# Nanobody variants against a DUF192 domain-containing protein

The target was a DUF192 domain-containing protein from Chloroflexota.

Target sequence: MSSWRVIRNAGNNEIVLAHAKVCSSFLCHLKGLQFSRKLPPDRGLWFINDRESRSQTSIHMFFVFFTIGVIWVDATGRVVDKALAKPWRPYYAPKAPARDFIEALPDILDRVQVGDQLVFEDTSA

Starting nanobody, numbered sequentially along the chain: QVQLVESGGGLVQAGGSLRLSCAASGFTSGIIGAAWFRRAPGKEREFVAAIRWSTGQAFYTDSVKGRFTISRDHAKNTVSLQMNSLRPEDTAVYYCAAEVFNYTTAPYTAYWGQGTRVTVSA

Here is the predicted structure of the unmutated complex.
């Protein structure tokens, strides 16, 4: 079973993130991008929780050394918020409850707007 | 309650050395990582060095590479910063920071010390 997905914007059919690593385990949530020296282009993490929440999808940037883009989506894959997250900042939270969030290089923020519907495609097919 | 206590600051001549120490206490889980930041007069707080607790992997801002060494002591829950070849531009208040894993609250909580002053005279 592939742990990778393609994230596509359903409205314009364009790729938002070509290589999203699925992050559903406790240990994956714990580590995230901490202590990474870099993130390759078009690569990121897709964090999945069990329900919609603002607090459970809040993030901190402690021990993350580079700026990232964050996209929050609800349980149906609709974008509820996005933010530019700077290194070492203690807190970023979505404006509305989200189930999932995506962390990647900042350029993904130009590919979505709040309200867009995202699709998460299995690359093993 | 988690506490971070810095020590080792002081006045030193350019070219000299200081060793900062930071002891972490008041938690029931482990340390994920520790870091040193500094704030020079009139400037924003900036990253100096960090260490990943489990592996000892170290990270440095460019201006201190080769001069500063971060280290940790698992047994004492202590992070240290050995500062060699000090320059006047290293003058700042140095802050220890740590991220700890805590069973009873949010597992990803970062804590800061109150700071220790380092003055490097010409």
């Amino acid at each position: 079973m592939s742990s990778w997905r393609v994230i596509r914007n359903a409205g314009n059919n364009e790729i938002v993130l070509a290589h999203a690593k699925v992050c559903s385990s406790f240990l994956c949530h714990l580590k995230g991008l901490q202590f990474s020296r870099k993130l390759p282009p078009d690569r990121g993490l897709w964090f999945i929780n069990d329900r919609e929440s603002r607090s459970q999808t809040s993030i901190h940037m402690f021990f993350v050394f580079f700026t990232i883009g964050v996209i929050w989506v609800d349980a149906t894959g609709r974008v509820v918020d996005k933010a530019l997250a700077k290194p070492w900042r203690p807190y970023y939270a979505p404006k509305a409850p989200a189930r999932d969030f995506i962390e990647a290089l900042p350029d993904i923020l130009d590919r979505v707007q709040v309200g867009d519907q995202l699709v998460f495609e299995d690359t093993s097919a | 309650q988690v506490q971070l206590v810095e020590s080792g600051g002081g006045l030193v001549q350019a070219g000299g050395s200081l060793r900062l120490s930071c002891a972490a206490s008041g938690f029931t889980s482990g340390i994920i990582g520790a870091a040193w930041f500094r704030r020079a007069p009139g400037k924003e707080r900036e990253f100096v060095a960090a260490i990943r607790w489990s592996t000892g992997q170290a990270f440095y801002t460019d201006s201190v590479k080769g001069r500063f060494t971060i280290s940790r002591d698992h047994a004492k829950n202590t992070v240290s910063l050995q500062m060699n070849s000090l320059r006047p531009e290293d003058t700042a208040v140095y802050y220890c920071a740590a991220e700890v894993f805590n069973y009873t609250t949010a597992p990803y909580t970062a804590y800061w010390g109150q700071g220790t002053r380092v003055t490097v005279s010409a």

All structures and binding effects described here were predicted by computation, and none was measured.

1. Gly33→Tyr + Phe59→Ser + Glu99→Asp sharply lowered computed binding relative to the starting design. Originally, Gly33 in CDR1 grazed target Phe35 and Phe63, while Phe59 in CDR2 lay against target Phe35, Arg37 and Phe65. Glu99 in CDR3 hydrogen-bonded to target Gln34 and His60 and touched Phe63. The variant had no reliable pose, and the loss could not be assigned to one change.

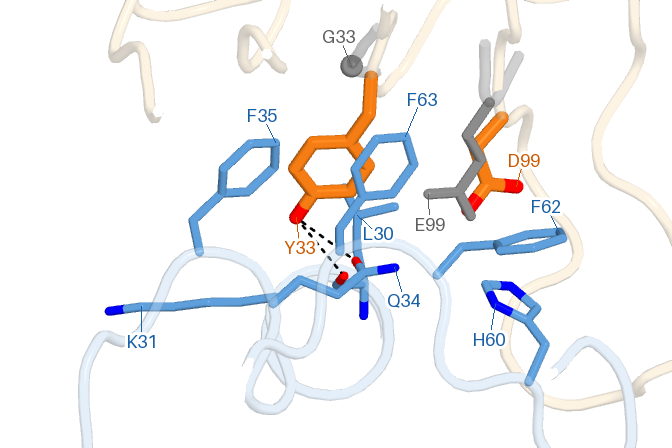
Glu99→Asp and Gly33→Tyr are shown with target Gln34, Phe35, His60 and Phe63, with old side chains in gray, new ones in orange and target residues in blue. Here and below, any dashes link polar atoms that lie close in one sampled model; the description keeps to bonds found in a majority of the models.

2. Tyr108→Glu underperformed the starting design in silico. This CDR3 tyrosine had rested on target Leu30 and His60. Losing the ring may have cost packing in this background, but the glutamate could not be placed with confidence.

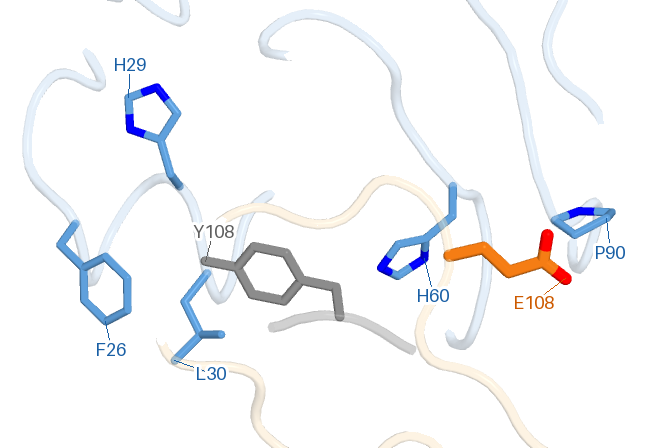
Tyr108→Glu is overlaid on the starting design's pose beside target Phe26, Leu30 and His60.

3. With Glu99→Leu, predicted affinity was far lower. Leucine's side chain cannot make the hydrogen bonds that Glu99 had formed with target Gln34 and His60, and perhaps nothing in the starting design compensated. No dependable pose was available to check this.

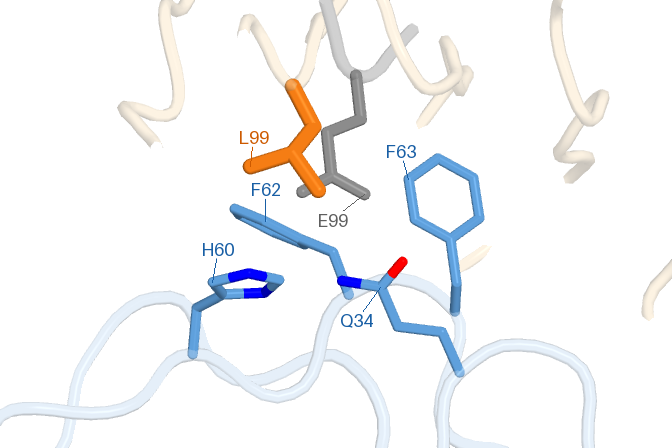
Glu99→Leu is shown with target Gln34, His60, Phe62 and Phe63.

4. Arg52→Trp was computed to be strongly unfavorable. The CDR2 arginine had leaned on target Phe35, close to the like charge of target Lys31. Any relief of repulsion was apparently outweighed, possibly by the poor fit of a rigid indole, although the binding mode remained uncertain.

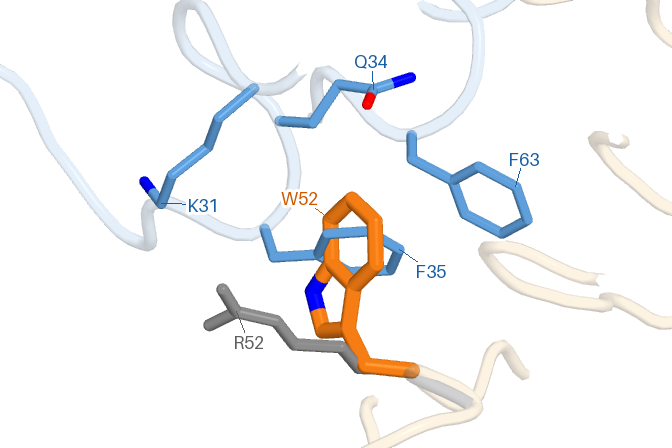
Arg52→Trp is overlaid on the starting design's pose beside target Lys31 and Phe35.

5. Gly33→Tyr alone sent computed binding steeply down. Glycine had only brushed target Phe35 and Phe63, and the variant yielded no convincing complex. There was probably too little room for an aromatic ring.

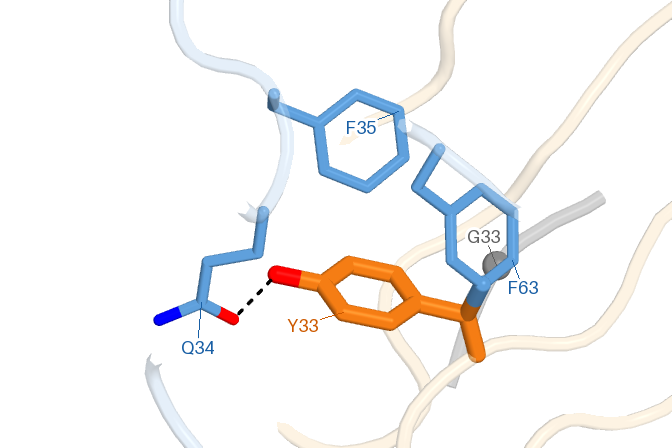
Gly33→Tyr is shown with target Gln34, Phe35 and Phe63.

6. Gln57→Thr + Ala58→Thr + Glu99→Leu underperformed by a wide margin in silico. Both CDR2 residues had lightly touched target Arg37, and Gln57 also skimmed target Phe35. The new contacts were unresolved, but Glu99→Leu had produced a large drop by itself and could have accounted for this one.

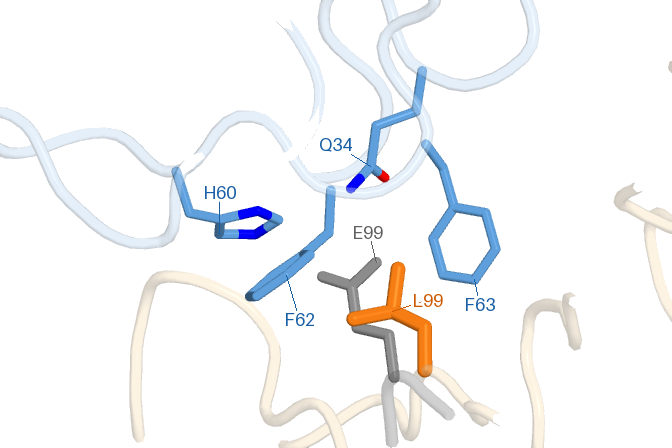
Glu99→Leu is drawn among target Gln34, His60, Phe62 and Phe63.

7. Ala34→Val + Glu99→Leu + Tyr108→Trp gave a much lower predicted affinity. Ala34 in CDR1 had made marginal contact with target Phe63. Enlarging both it and the ring beside target Leu30 and His60 did not rescue Leu99, and no credible pose emerged.

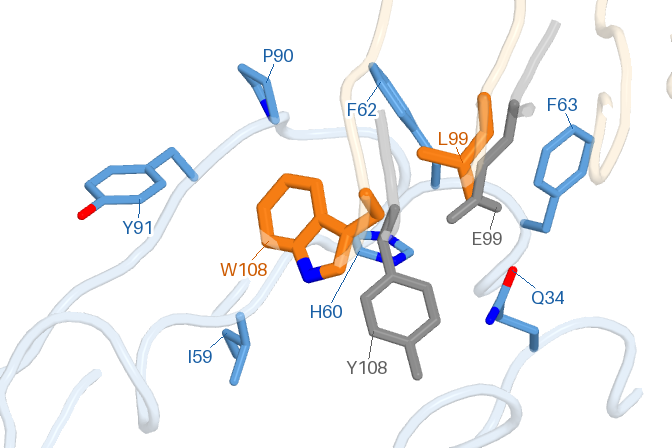
Tyr108→Trp and Glu99→Leu are shown with target Gln34, His60, Phe62 and Phe63.

8. For Ile51→Gln + Arg52→Trp + Tyr108→His, computed binding fell sharply. Ile51 in CDR2 had scarcely reached target Phe35, whereas Arg52 sat against it and Tyr108 covered target Leu30 and His60. The variant could not be positioned reliably. Trp52 may have sufficed for the loss, as in variant 4.

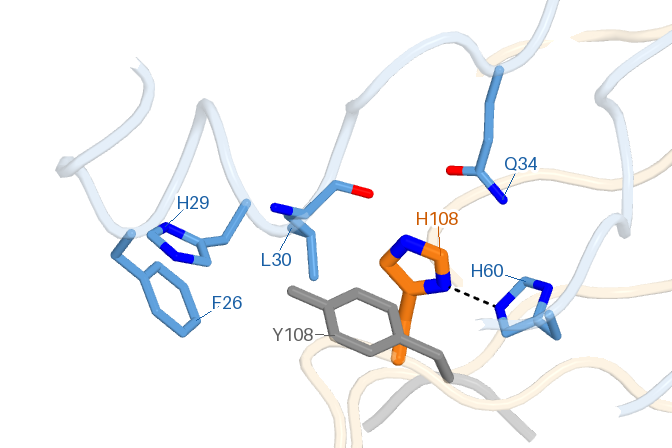
Tyr108→His is shown with target Phe26, Leu30 and His60.

9. Phe59→Val was computed to be highly unfavorable, and the starting design remained the running best. The binder's ring had spanned target Phe35, Arg37 and Phe65. A short, branched valine probably could not cover that surface, though its pose was uncertain.

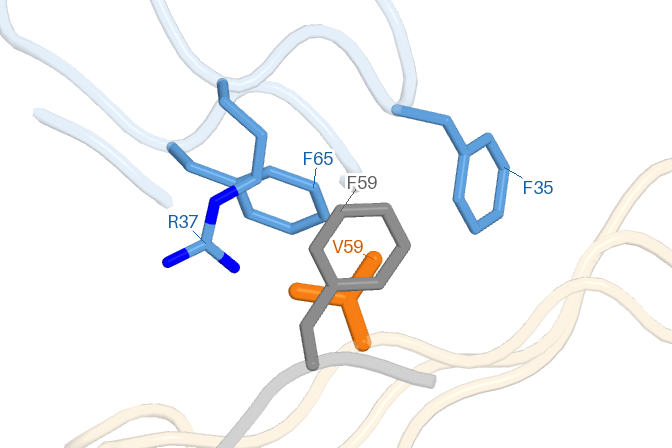
Phe59→Val is shown with target Phe35, Arg37 and Phe65.

10. Ala58→Thr raised computed binding and became the running best. Where alanine had only grazed target Arg37, Thr58 hydrogen-bonded to it through the binder's backbone. That bond needs no threonine hydroxyl, so the benefit may have been indirect, perhaps through the local conformation of CDR2.

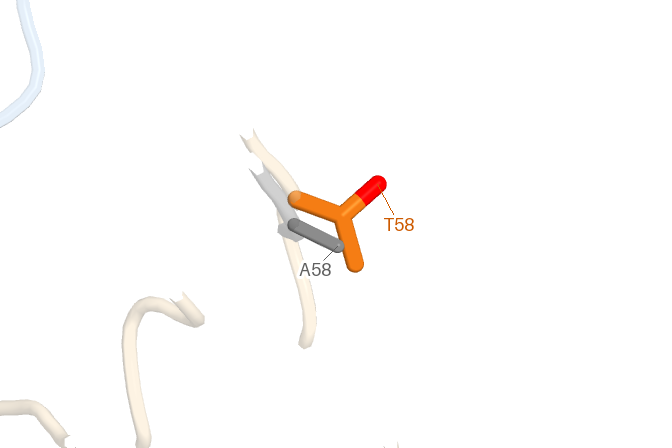
Ala58→Thr is shown with no target residue near enough to be drawn.

11. Ile32→Ala + Gln57→Glu + Glu99→Met greatly underperformed the Thr58 design in silico. The changes shortened a CDR1 side chain that had rested on target Phe35, added a charge near target Arg37, and removed the carboxylate bonded to target Gln34 and His60. No trustworthy pose resulted, and their effects could not be separated.

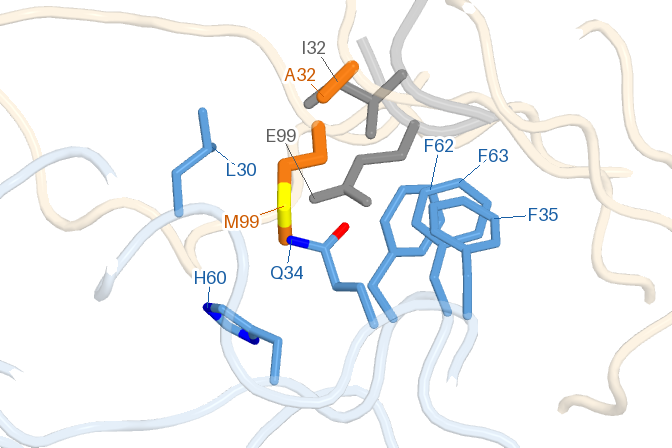
Glu99→Met and Ile32→Ala are shown with target Gln34, Phe35, His60 and Phe63.

12. With Ala110→Met, predicted affinity was higher, and the change joined Thr58 in the running best. This CDR3 alanine had contacted only target Phe62, whereas methionine also reached Phe63 and Trp88. Its long, flexible, nonpolar side chain plausibly filled space among the aromatic rings.

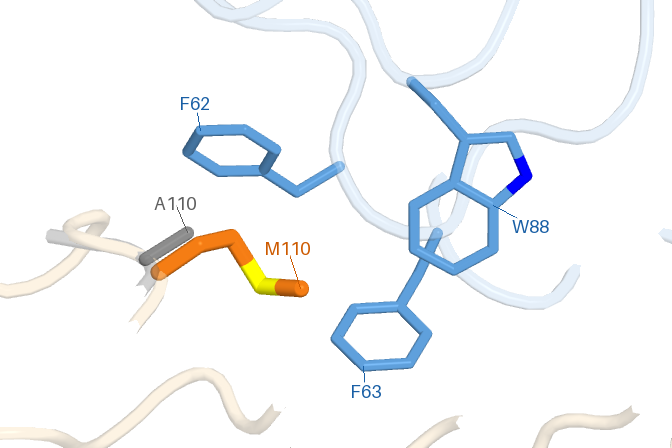
Ala110→Met is shown with target Phe62, Phe63 and Trp88.

13. Ala34→Met + Glu99→Leu + Tyr108→Glu outperformed the running best in silico, and all three changes were carried forward. In the preceding design, Glu99 had hydrogen-bonded to target Gln34 and touched Phe63, while Tyr108 lay on target His60. Now Leu99 nestled against target Phe62 and Phe63, and Glu108 hydrogen-bonded to target His60 and touched Leu30. Met34, like alanine, only brushed target Phe63. Elsewhere, binder Ala35 shifted from target Trp88 to Phe63, binder Gln57 gained a hydrogen bond to the backbone of target Phe35, and binder Phe101 reached target Leu30. Leu99 and Glu108 had each been unfavorable alone, so they may have complemented one another, one covering the rings and the other giving the histidine a polar partner. Met34, Thr58 or Met110 could also have made the difference.

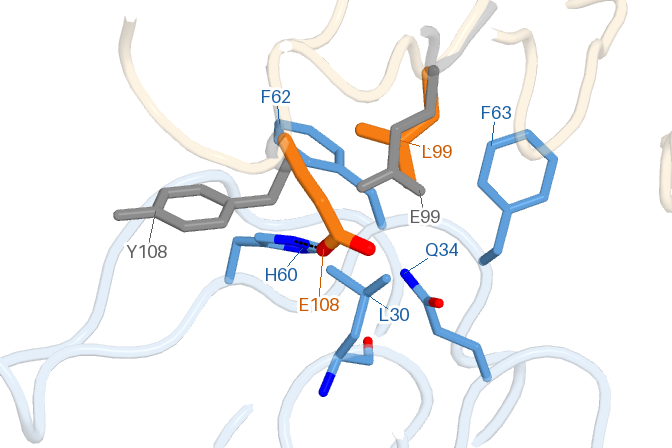
Glu99→Leu and Tyr108→Glu are shown with target Leu30, Gln34, His60, Phe62 and Phe63.

14. Glu108→Gly lowered computed binding relative to the new running best. Glycine kept no persistent contact with the target. The lost hydrogen bond to target His60 and packing against Leu30 were the likely cost.

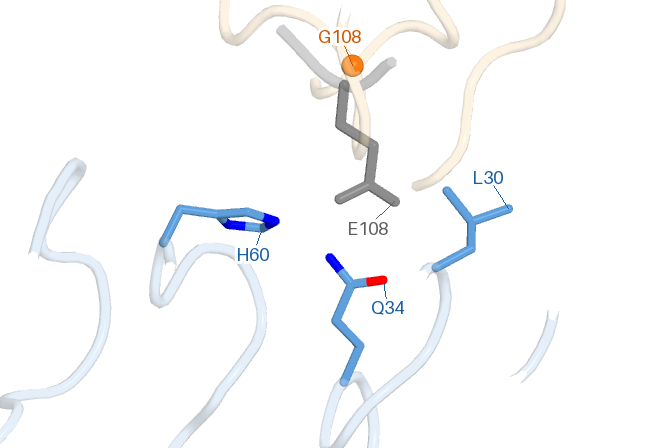
Glu108→Gly is shown with target Leu30, Gln34 and His60.

15. Arg52→Lys + Thr58→Ala + Phe101→Asn left predicted affinity far lower. Lys52 still lay against target Phe35, and Ala58 retained the backbone hydrogen bond to target Arg37. In CDR3, however, Asn101 lost phenylalanine's contacts with target Phe26 and Leu30, and binder Gln57 also lost its hydrogen bond. Uncovering that hydrophobic patch was a plausible cause, but no variant isolated it.

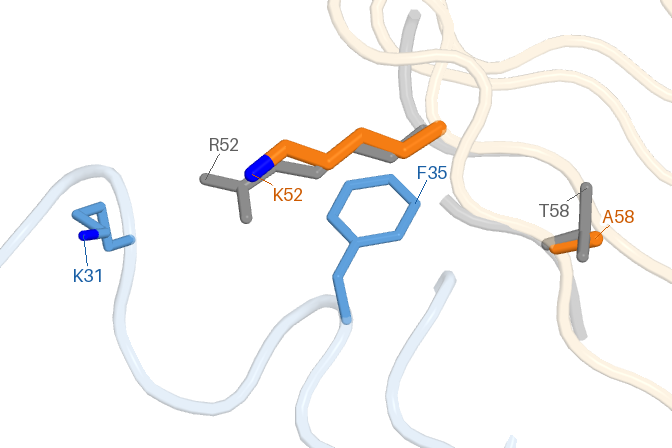
Arg52→Lys and Thr58→Ala are shown with target Lys31 and Phe35.

16. Leu99→Ile was computed to be strongly unfavorable. Isoleucine still touched target Phe62 and Phe63, although the bond from binder Gln57 to target Phe35 disappeared. The contacts did not readily explain so large a drop. Branching nearer the backbone may have strained CDR3.

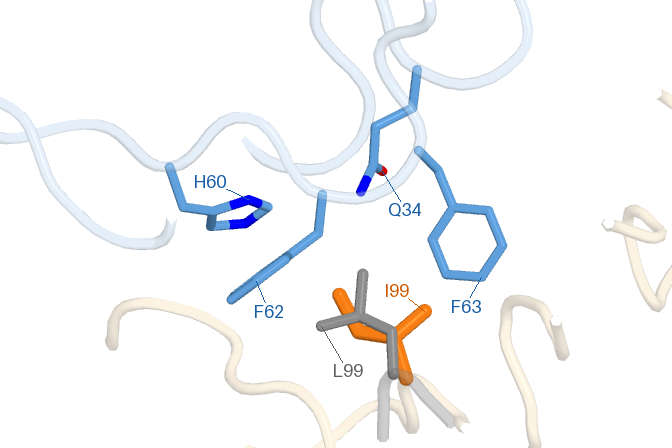
Leu99→Ile is shown with target Gln34, His60, Phe62 and Phe63.

17. After Ile32→Phe, computed binding went down steeply. Isoleucine had rested on target Phe35, whereas the larger ring met target Leu30 instead. The new contact was apparently a poor substitute for the old one.

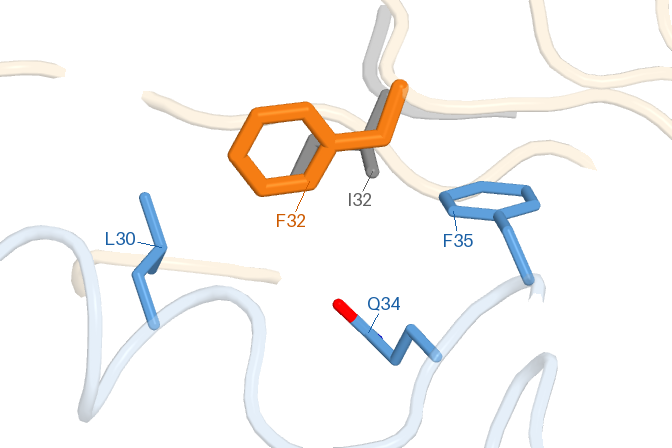
Ile32→Phe is shown with target Leu30, Gln34 and Phe35.

18. Ile51→Thr left predicted affinity essentially unchanged and was not retained. Both residues only skimmed target Phe35 and Phe63. Binder Gln57 again lost its hydrogen bond, which suggested that this bond mattered little by itself.

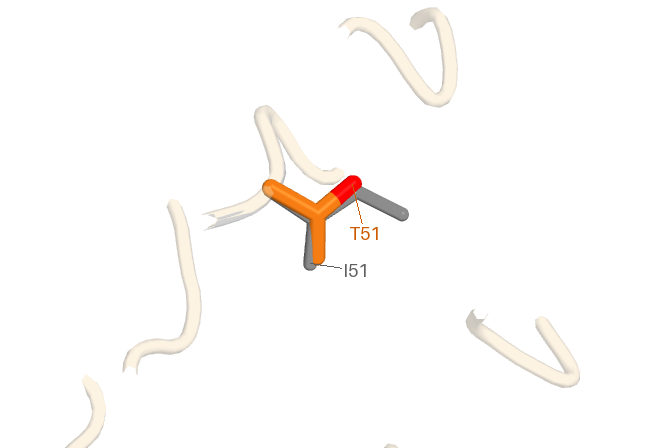
Ile51→Thr is shown with no target residue near enough to be drawn.

The overall best was variant 13, which carried Ala34→Met + Ala58→Thr + Glu99→Leu + Tyr108→Glu + Ala110→Met. It far outperformed the starting design in silico, and its interface was predicted with moderate confidence.

Final sequence: QVQLVESGGGLVQAGGSLRLSCAASGFTSGIIGMAWFRRAPGKEREFVAAIRWSTGQTFYTDSVKGRFTISRDHAKNTVSLQMNSLRPEDTAVYYCAALVFNYTTAPETMYWGQGTRVTVSA

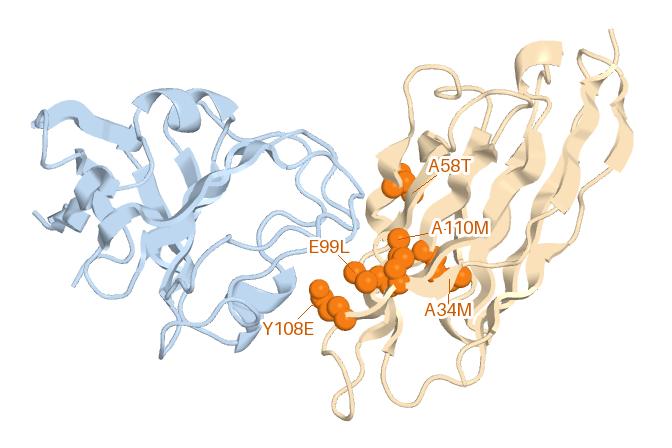
The whole final complex is shown with the target in pale blue, the binder in pale orange and the side chains that differ from the start as orange spheres.

The predictions favored a binder that covered the target's aromatic loop residues with well-fitted nonpolar side chains. Binder Leu99 and Met110 lay against target Phe62 and Phe63, with the methionine extending to Trp88. Binder Ala35, Phe37, Phe47 and Ala50, which were never varied, completed the cover of target Phe63, Phe65 and Trp88. Target Phe35 was best served by the binder's aliphatic Ile32, flexible Arg52 and aromatic Phe59, and the helical target residues Phe26 and Leu30 by binder Phe101. Among polar residues, the predictions favored Thr58 near target Arg37 and, in the company of Leu99 and Met34, Glu108 as a partner for target His60.

The predictions disfavored large rings at binder positions 32, 33 and 52, small side chains at 59 and 108, and isoleucine in place of Leu99. They also disfavored adding Leu99 or Glu108 alone to the starting design, so these two positions appeared best judged together.